Client: The target is a YqcC-like domain-containing protein from an unclassified Halothiobacillus, possibly just one domain of it. Where does a nanobody sit on it?

Consultant: On a mostly helical surface that mixes acidic side chains with aromatic and aliphatic patches. All structures and outcomes here are computed predictions, plausible but never measured.

Client: The target sequence is: MGGAIMASKTPSASELFSLLDEIAHILREIGLNTERPTDAAMASTAPFCFDTLAFHAWLEWVFLPRMQQTIEQERNLAAPCNIAPLAEYQFATYAEPTHHLLALLTELDTQINAYFHLPMENQK

The starting nanobody is: EVKLVESGGGLVQPGGSLRLSCAASGSTLRISYMGWYRQTPGKQRDLVADISRRGSANYGDSVKGRFTISRDNTKNTVYLQMNSLKPEDTAVYYCYGYVNPDRDYWGQGTQVTVSS

The two are predicted to dock like this:
């Protein structure tokens, strides 16, 4: 009676799109979805649009659509995806139940970096 | 354009079952999640159930344990199995689809009537 061996593989684009969609779904389920921000707010040059957008609004309207477009258009990422540590920091003050959302963002970092063949960030 | 087409509504006795189907027709767009809302006259639409592409489902409290949502991503179709139906389940049931980041789609609704 041997244990099953699960093959480790690079995710497909379809699997990534489904993960991005699940993250958007969780935002709505826990009440963190928003109305569309202004174009000016979304065009902020500050990291994560911190001067114009709440973190969850930046996730919904900037990060997720941009990642989807990058994959759809077969473009490369300039640097590894490392959103989970930022999300953990930002969500620490949220009243909403964000633990599942954070777990999905952690999974996203792993899957995106595998897809683009990029290293995971150091986690010290 | 996404068009949502419902089927399966009707009249049923209390304790009975119905299965609703909703297909997205004419579309190749990825629908992020699909589901069902219901509305009685004079009230807002209430979530019955929704389901993500990965199969993560959420249910309204009044239907948990009695209703089951599922979807077939290859057909862009969502199903609602409704068991142990009660008179308070009587409503118009609307299929719902969401395309990230900001496009909501609604079906025209199908009447479900639970009457002795």
């Amino acid at each position: 009676m041997g244990g099953a061996i699960m093959a480790s593989k690079t995710p497909s684009a379809s699997e990534l799109f489904s993960l991005l969609d699940e993250i958007a779904h969780i935002l709505r389920e826990i009440g963190l979805n928003t109305e569309r921000p202004t174009d000016a707010a979304m065009a902020s040059t500050a990291p994560f649009c911190f001067d114009t957008l709440a973190f969850h609004a930046w996730l919904e309207w900037v990060f997720l659509p941009r990642m989807q477009q990058t994959i759809e258009q077969e473009r490369n990422l300039a640097a590894p995806c490392n959103i989970a540590p930022l999300a953990e920091y930002q969500f620490a003050t949220y009243a909403e139940p964000t633990h599942h959302l954070l777990a999905l963002l952690t999974e996203l970092d792993t899957q995106i970096n595998a897809y683009f063949h990029l290293p995971m960030e150091n986690q010290k | 354009e996404v068009k949502l087409v419902e089927s399966g509504g009707g009249l049923v006795q209390p304790g009975g079952s119905l299965r609703l189907s909703c297909a997205a027709s004419g579309s190749t767009l990825r629908i992020s999640y699909m589901g069902w809302y219901r509305q009685t006259p004079g009230k807002q639409r209430d979530l019955v159930a929704d389901i993500s592409r990965r199969g993560s489902a959420n249910y309204g409290d009044s239907v948990k344990g009695r209703f089951t949502i599922s979807r077939d991503n290859t057909k862009n179709t969502v199903y609602l199995q409704m068991n142990s139906l009660k008179p308070e389940d009587t409503a118009v049931y609307y299929c719902y689809g969401y395309v990230n980041p900001d496009r909501d789609y609604w079906g025209q609704g199908t009447q479900v009537t639970v009457s002795s």

Numbering is sequential along each chain, not by an antibody scheme. What holds them together?

Consultant: The binder's CDR1 and CDR2 follow the target helix bearing S18, D21, E22, H25 and R28. Its CDR3 rests against target W61 and P65.

Client: The first candidate is N100->H, in the binder's CDR3.

Consultant: The modelled interaction gets weaker. N100 only brushes target L20, D21, A24 and Q68, and the histidine variant has no reliable pose to explain the loss.

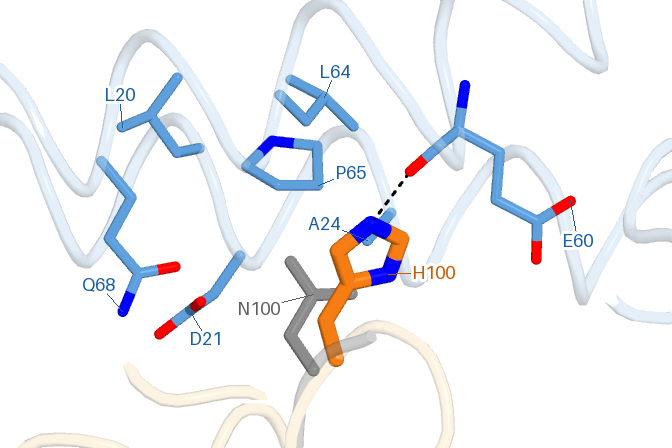
N100->H near target D21, A24 and Q68, with the old side chain gray, the new one orange and target residues blue. Dashes in these pictures mark polar contacts in a single prediction; the text goes by what most predictions agree on, which may be fewer bonds.

Client: What about Y33->H, in CDR1?

Consultant: Predicted binding weakens. Y33 lies against target H25 and R28 and hydrogen-bonds to R28. A smaller ring may cover them less well, though its placement is uncertain.

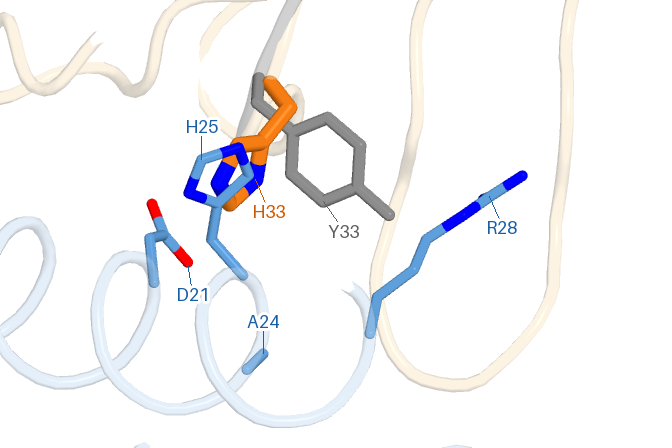
Y33->H, laid onto the earlier pose, by target H25 and R28.

Client: And P101->N, in CDR3?

Consultant: Weaker in the model. Proline rests on target W61 and P65, and a polar, more flexible replacement probably suits those nonpolar rings poorly. No dependable pose emerges.

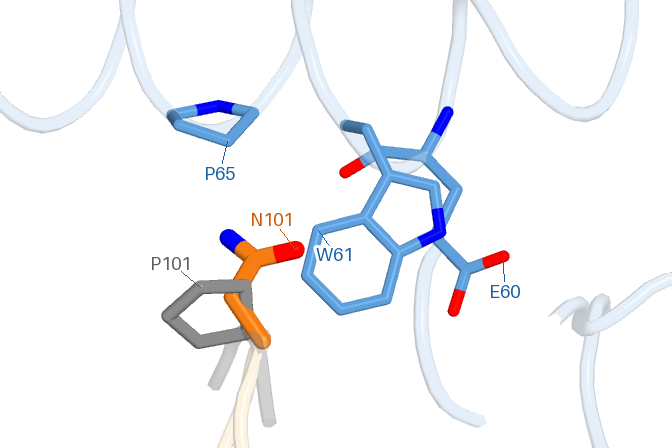
P101->N beside target W61 and P65.

Client: What does S52->T do in CDR2?

Consultant: It strengthens the modelled interaction. Threonine keeps serine's hydrogen bond to target E22 and its contact with H25, and also packs against E22, plausibly thanks to the extra methyl. This becomes the running best.

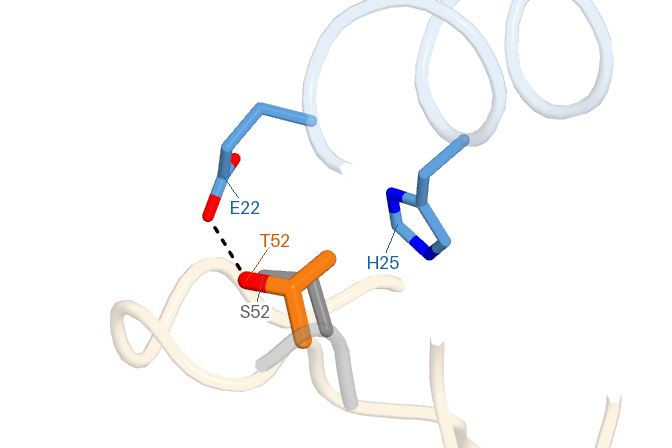
S52->T with target E22 and H25.

Client: On top of that, N58->L + N100->H?

Consultant: The modelled interaction gets much stronger, and both edits carry forward. In CDR2, L58 touches target E29 as asparagine does. H100 goes beyond asparagine's glancing contacts, packing on target A24 and E60 and hydrogen-bonding to the E60 backbone. Binder D50 gains a salt bridge to target R28, while binder D102 leaves W61. Neither edit can take sole credit.

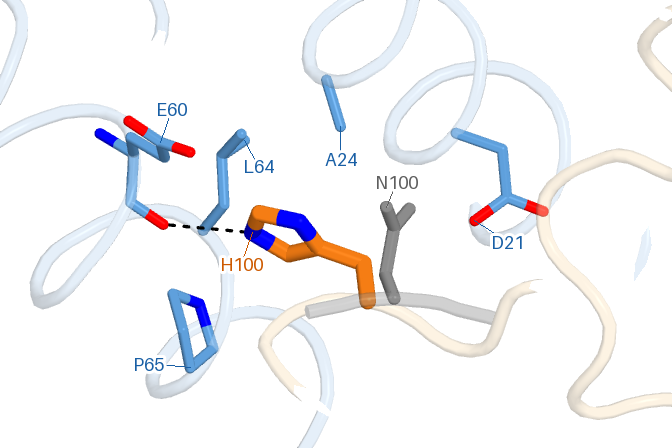
N100->H among target A24, E60 and L64.

Client: Then H100->L?

Consultant: Predicted strength is about level, so H100 stays. Leucine trades target A24 and E60 for L20 and Q68, with a backbone hydrogen bond to Q68. Binder R30 pairs with target E72 and D102 returns to W61, so gains may offset losses.

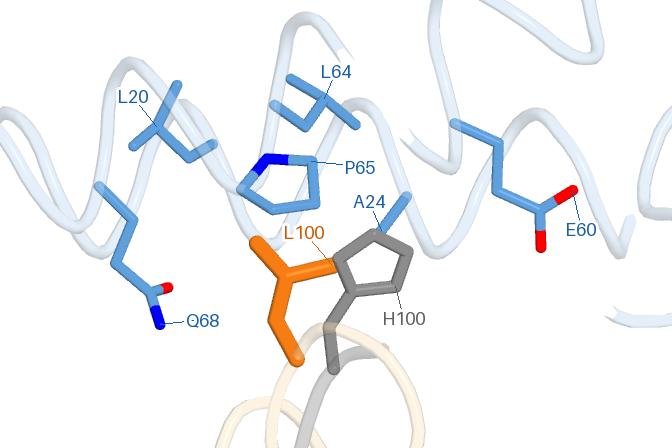
H100->L with target L20, E60 and Q68.

Client: How does R54->Y fare in CDR2?

Consultant: The modelled interaction weakens sharply. Arginine lies along target L19 and E22 and forms a salt bridge with E107. Tyrosine has no charge to offer that acidic patch, a likely cause, although its pose is unresolved.

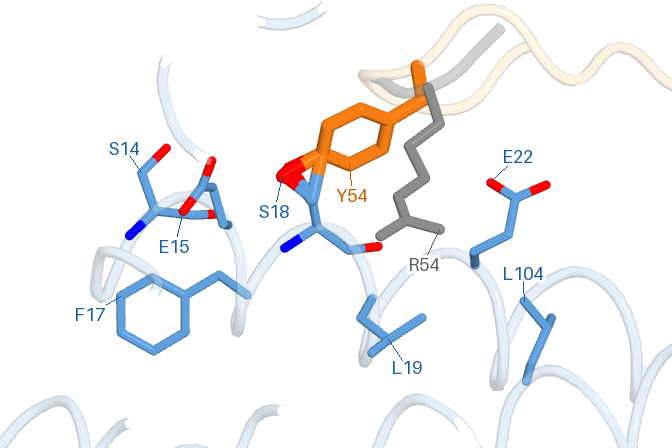
R54->Y near target S18, L19 and E22.

Client: And nearby, S56->M?

Consultant: Computed binding is weaker. Methionine packs against target E22, H25 and I26 but gives up serine's hydrogen bond to E22. Binder T52 loses E22 too, though R54 gains a salt bridge to it. Small hydroxyl groups seem to suit this glutamate better than bulk.

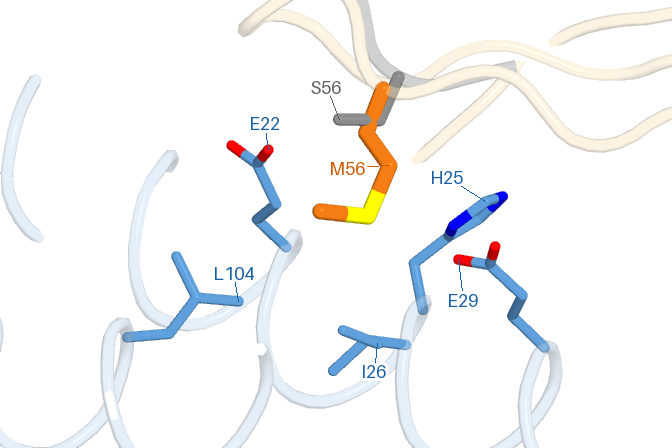
S56->M beside target E22, H25 and I26.

Client: What about Y33->H on the current running best?

Consultant: Much weaker, the model predicts. Histidine keeps the hydrogen bond to target R28 but loses the packing on H25 and R28. Binder S32 and D50 lose hydrogen bonds and L58 leaves target E29, despite new contacts from binder L29 and R30. Ring coverage appears to matter more than the R28 bond.

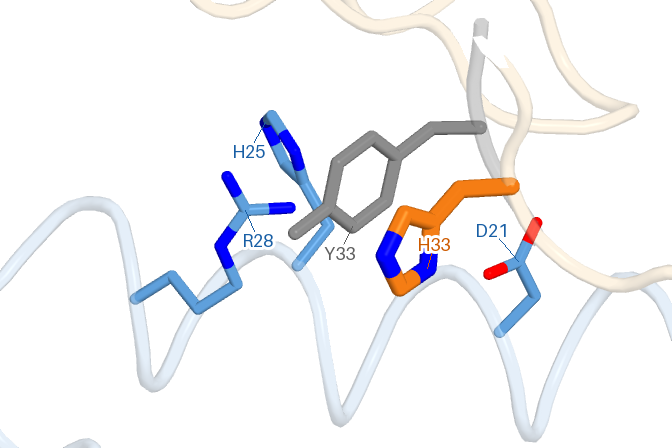
Y33->H with target H25 and R28.

Client: Next is I31->H + R54->Y.

Consultant: The modelled interaction falls off steeply, with no trustworthy pose. I31, in CDR1, only grazes target D21, whereas R54 supplies the E107 salt bridge. R54->Y is very costly alone, so histidine's share is unknown.

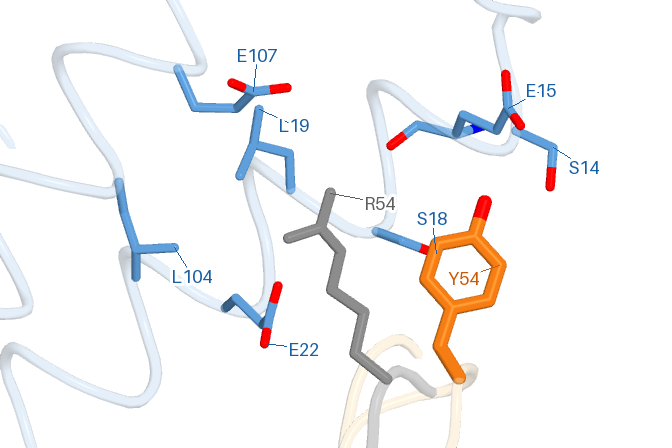
R54->Y by target L19, E22 and E107.

Client: And R54->Q?

Consultant: Predicted binding is far weaker, and the pose is uncertain. Glutamine is polar but shorter and neutral, which suggests that target E22 and E107 call for arginine's reach and charge.

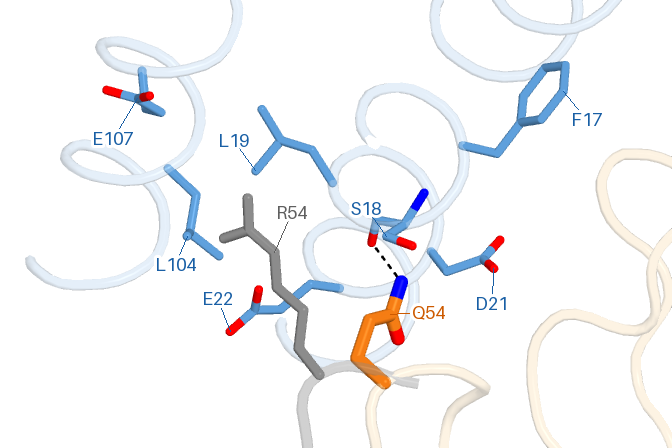
R54->Q near target L19, E22 and E107.

Client: What happens with R30->G, in CDR1?

Consultant: The modelled interaction weakens. Here R30 merely skims target E72, and glycine makes no lasting contact, which explains little. Arginine's salt bridge to target D21 in the starting design hints at a larger role.

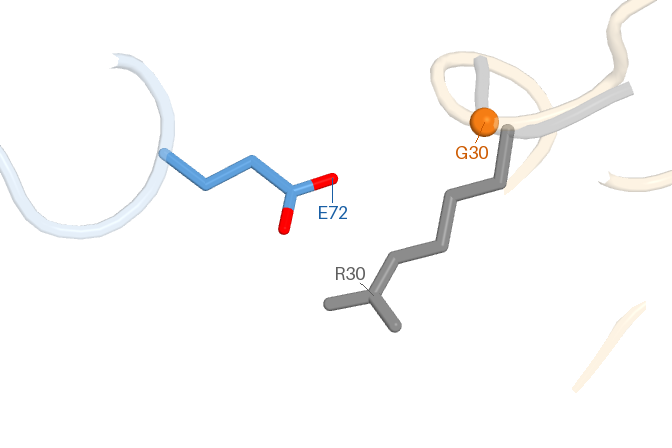
R30->G and target E72.

Client: How about H100->V?

Consultant: Weaker, by prediction. Valine loses histidine's hold on target E60 and hardly reaches A24 or Q68, although the R30 and D102 contacts seen with leucine reappear. Its short, branched side chain may be unable to find a substitute partner.

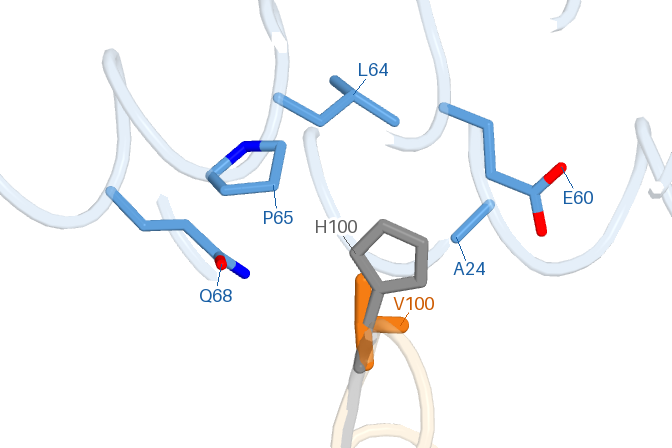
H100->V near target A24, E60 and Q68.

Client: And Y33->W?

Consultant: The modelled interaction gets stronger, giving a new running best. Tryptophan drops the hydrogen bond to target R28 but packs on A24 as well as H25 and R28. A broader ring probably covers this helix face better.

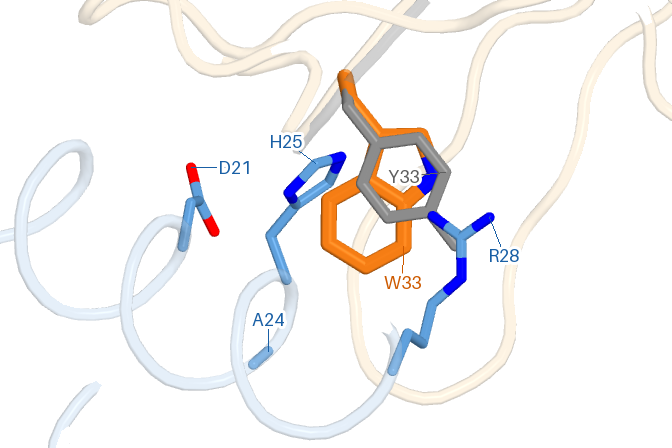
Y33->W against target A24, H25 and R28.

Client: From there, P101->V?

Consultant: Computed binding weakens. Valine still touches target W61 and P65, but binder H100 loses E60 and L58 loses H25. Proline may therefore shape the loop as well as pack.

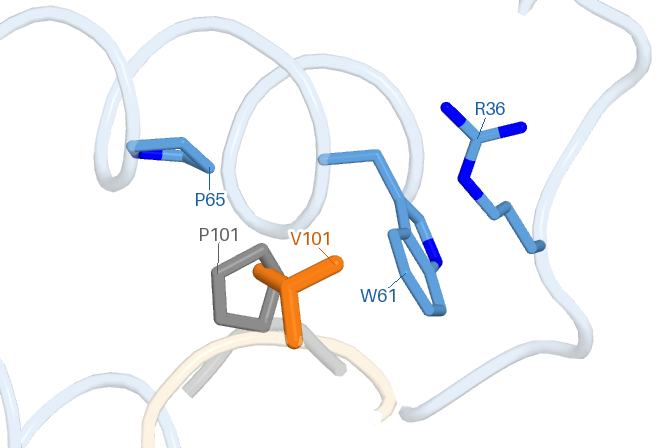
P101->V with target W61 and P65.

Client: What does I31->N do?

Consultant: It makes the modelled interaction much weaker. Where isoleucine barely meets target D21, asparagine hydrogen-bonds to S14 and S18 and packs on F17. But the pose shifts, pulling binder S32 off D21 and L58 off H25. The new bonds apparently cost the wider fit.

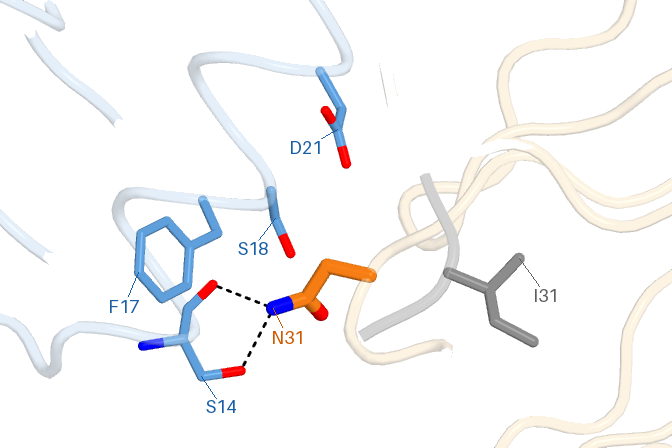
I31->N, with the old binder laid onto the variant's pose, by target S14, F17 and S18.

Client: And W33->Y + L58->A?

Consultant: Predicted binding gets weaker. Tyrosine keeps target H25 and R28 but loses A24. Leucine, alongside W33, spans target H25, R28 and E29, while alanine reaches only E29. Both edits shrink the packed surface, and their effects are not separated.

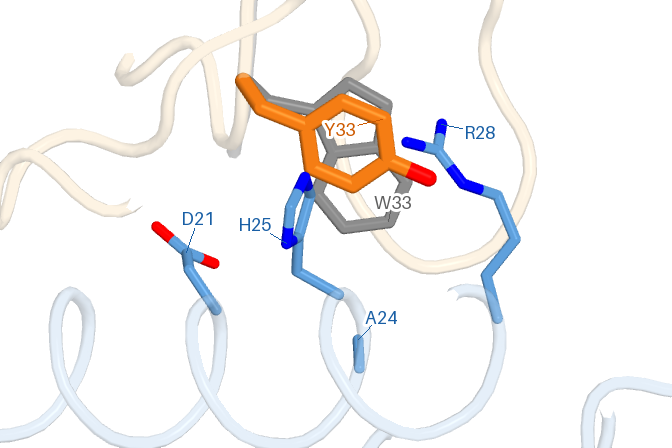
W33->Y beside target A24, H25 and R28.

Client: What about H100->N?

Consultant: The modelled interaction is essentially unchanged, and H100 stays. Asparagine swaps target A24 and E60 for a hydrogen bond to D21 and a backbone one to Q68. Binder D102 regains W61, while P101 loses it and L58 loses H25. Histidine thus seems dispensable here.

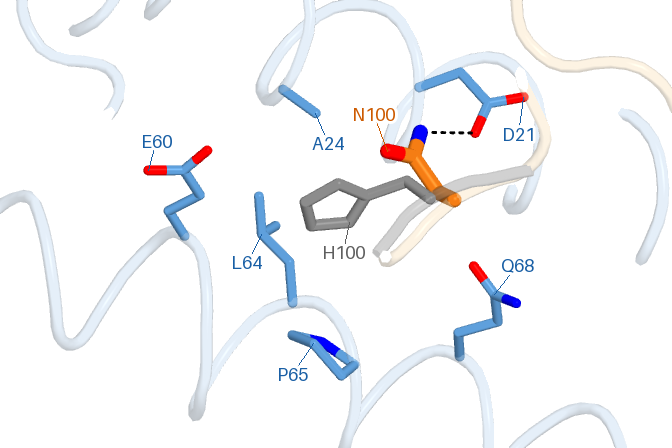
H100->N among target D21, E60 and Q68.

Client: And D50->Q, in CDR2?

Consultant: Weaker in the model. Glutamine keeps the hydrogen bond to target H25 and packs against it, but loses the salt bridge to R28. The negative charge is probably what counts.

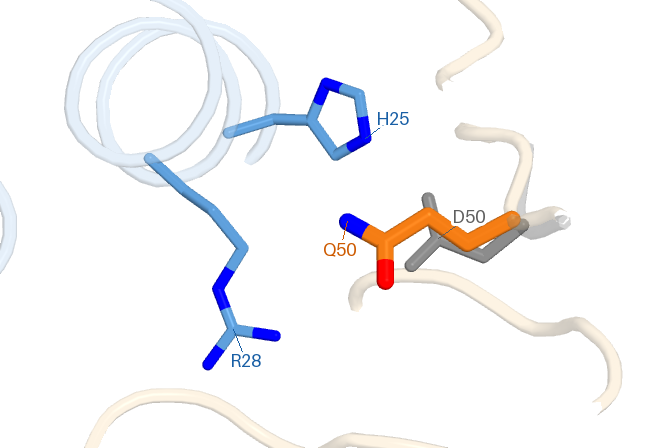
D50->Q with target H25 and R28.

Client: Which design comes out best overall?

Consultant: The one with Y33->W + S52->T + N58->L + N100->H. Its modelled interaction is much stronger than the starting design's, and its interface is confidently predicted.

Its sequence is: EVKLVESGGGLVQPGGSLRLSCAASGSTLRISWMGWYRQTPGKQRDLVADITRRGSALYGDSVKGRFTISRDNTKNTVYLQMNSLKPEDTAVYYCYGYVHPDRDYWGQGTQVTVSS

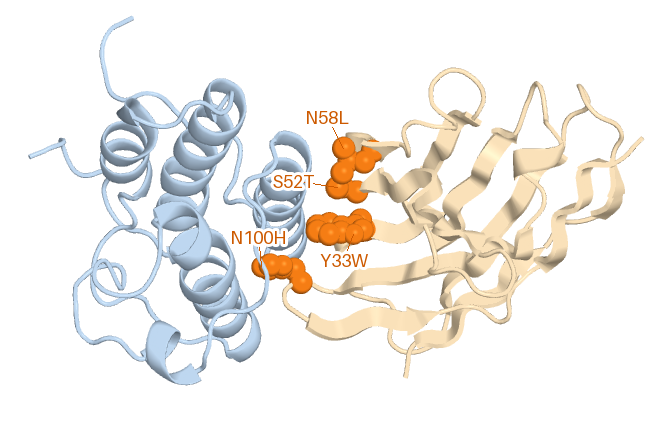
The final complex, target pale blue and binder pale orange, with side chains that differ from the start as orange spheres.

Client: What does this target want from a binder?

Consultant: The predictions favor broad packing over target A24, H25, R28 and E29, from a large aromatic at binder position 33 with leucine at 58. Around that, they favor complementary charges: binder R54 for target E107, D50 for R28 and R30 for D21. Target E22 suits small hydroxyl side chains, T52 and S56, while W61 and P65 suit P101. Position 100 is more tolerant, with leucine or asparagine matching histidine in the improved designs.

The changes to avoid, by these predictions, are shrinking the ring at 33, removing the charge at 30, 50 or 54, and replacing P101. Methionine at 56, valine at 100 and asparagine at 31 are also disfavored.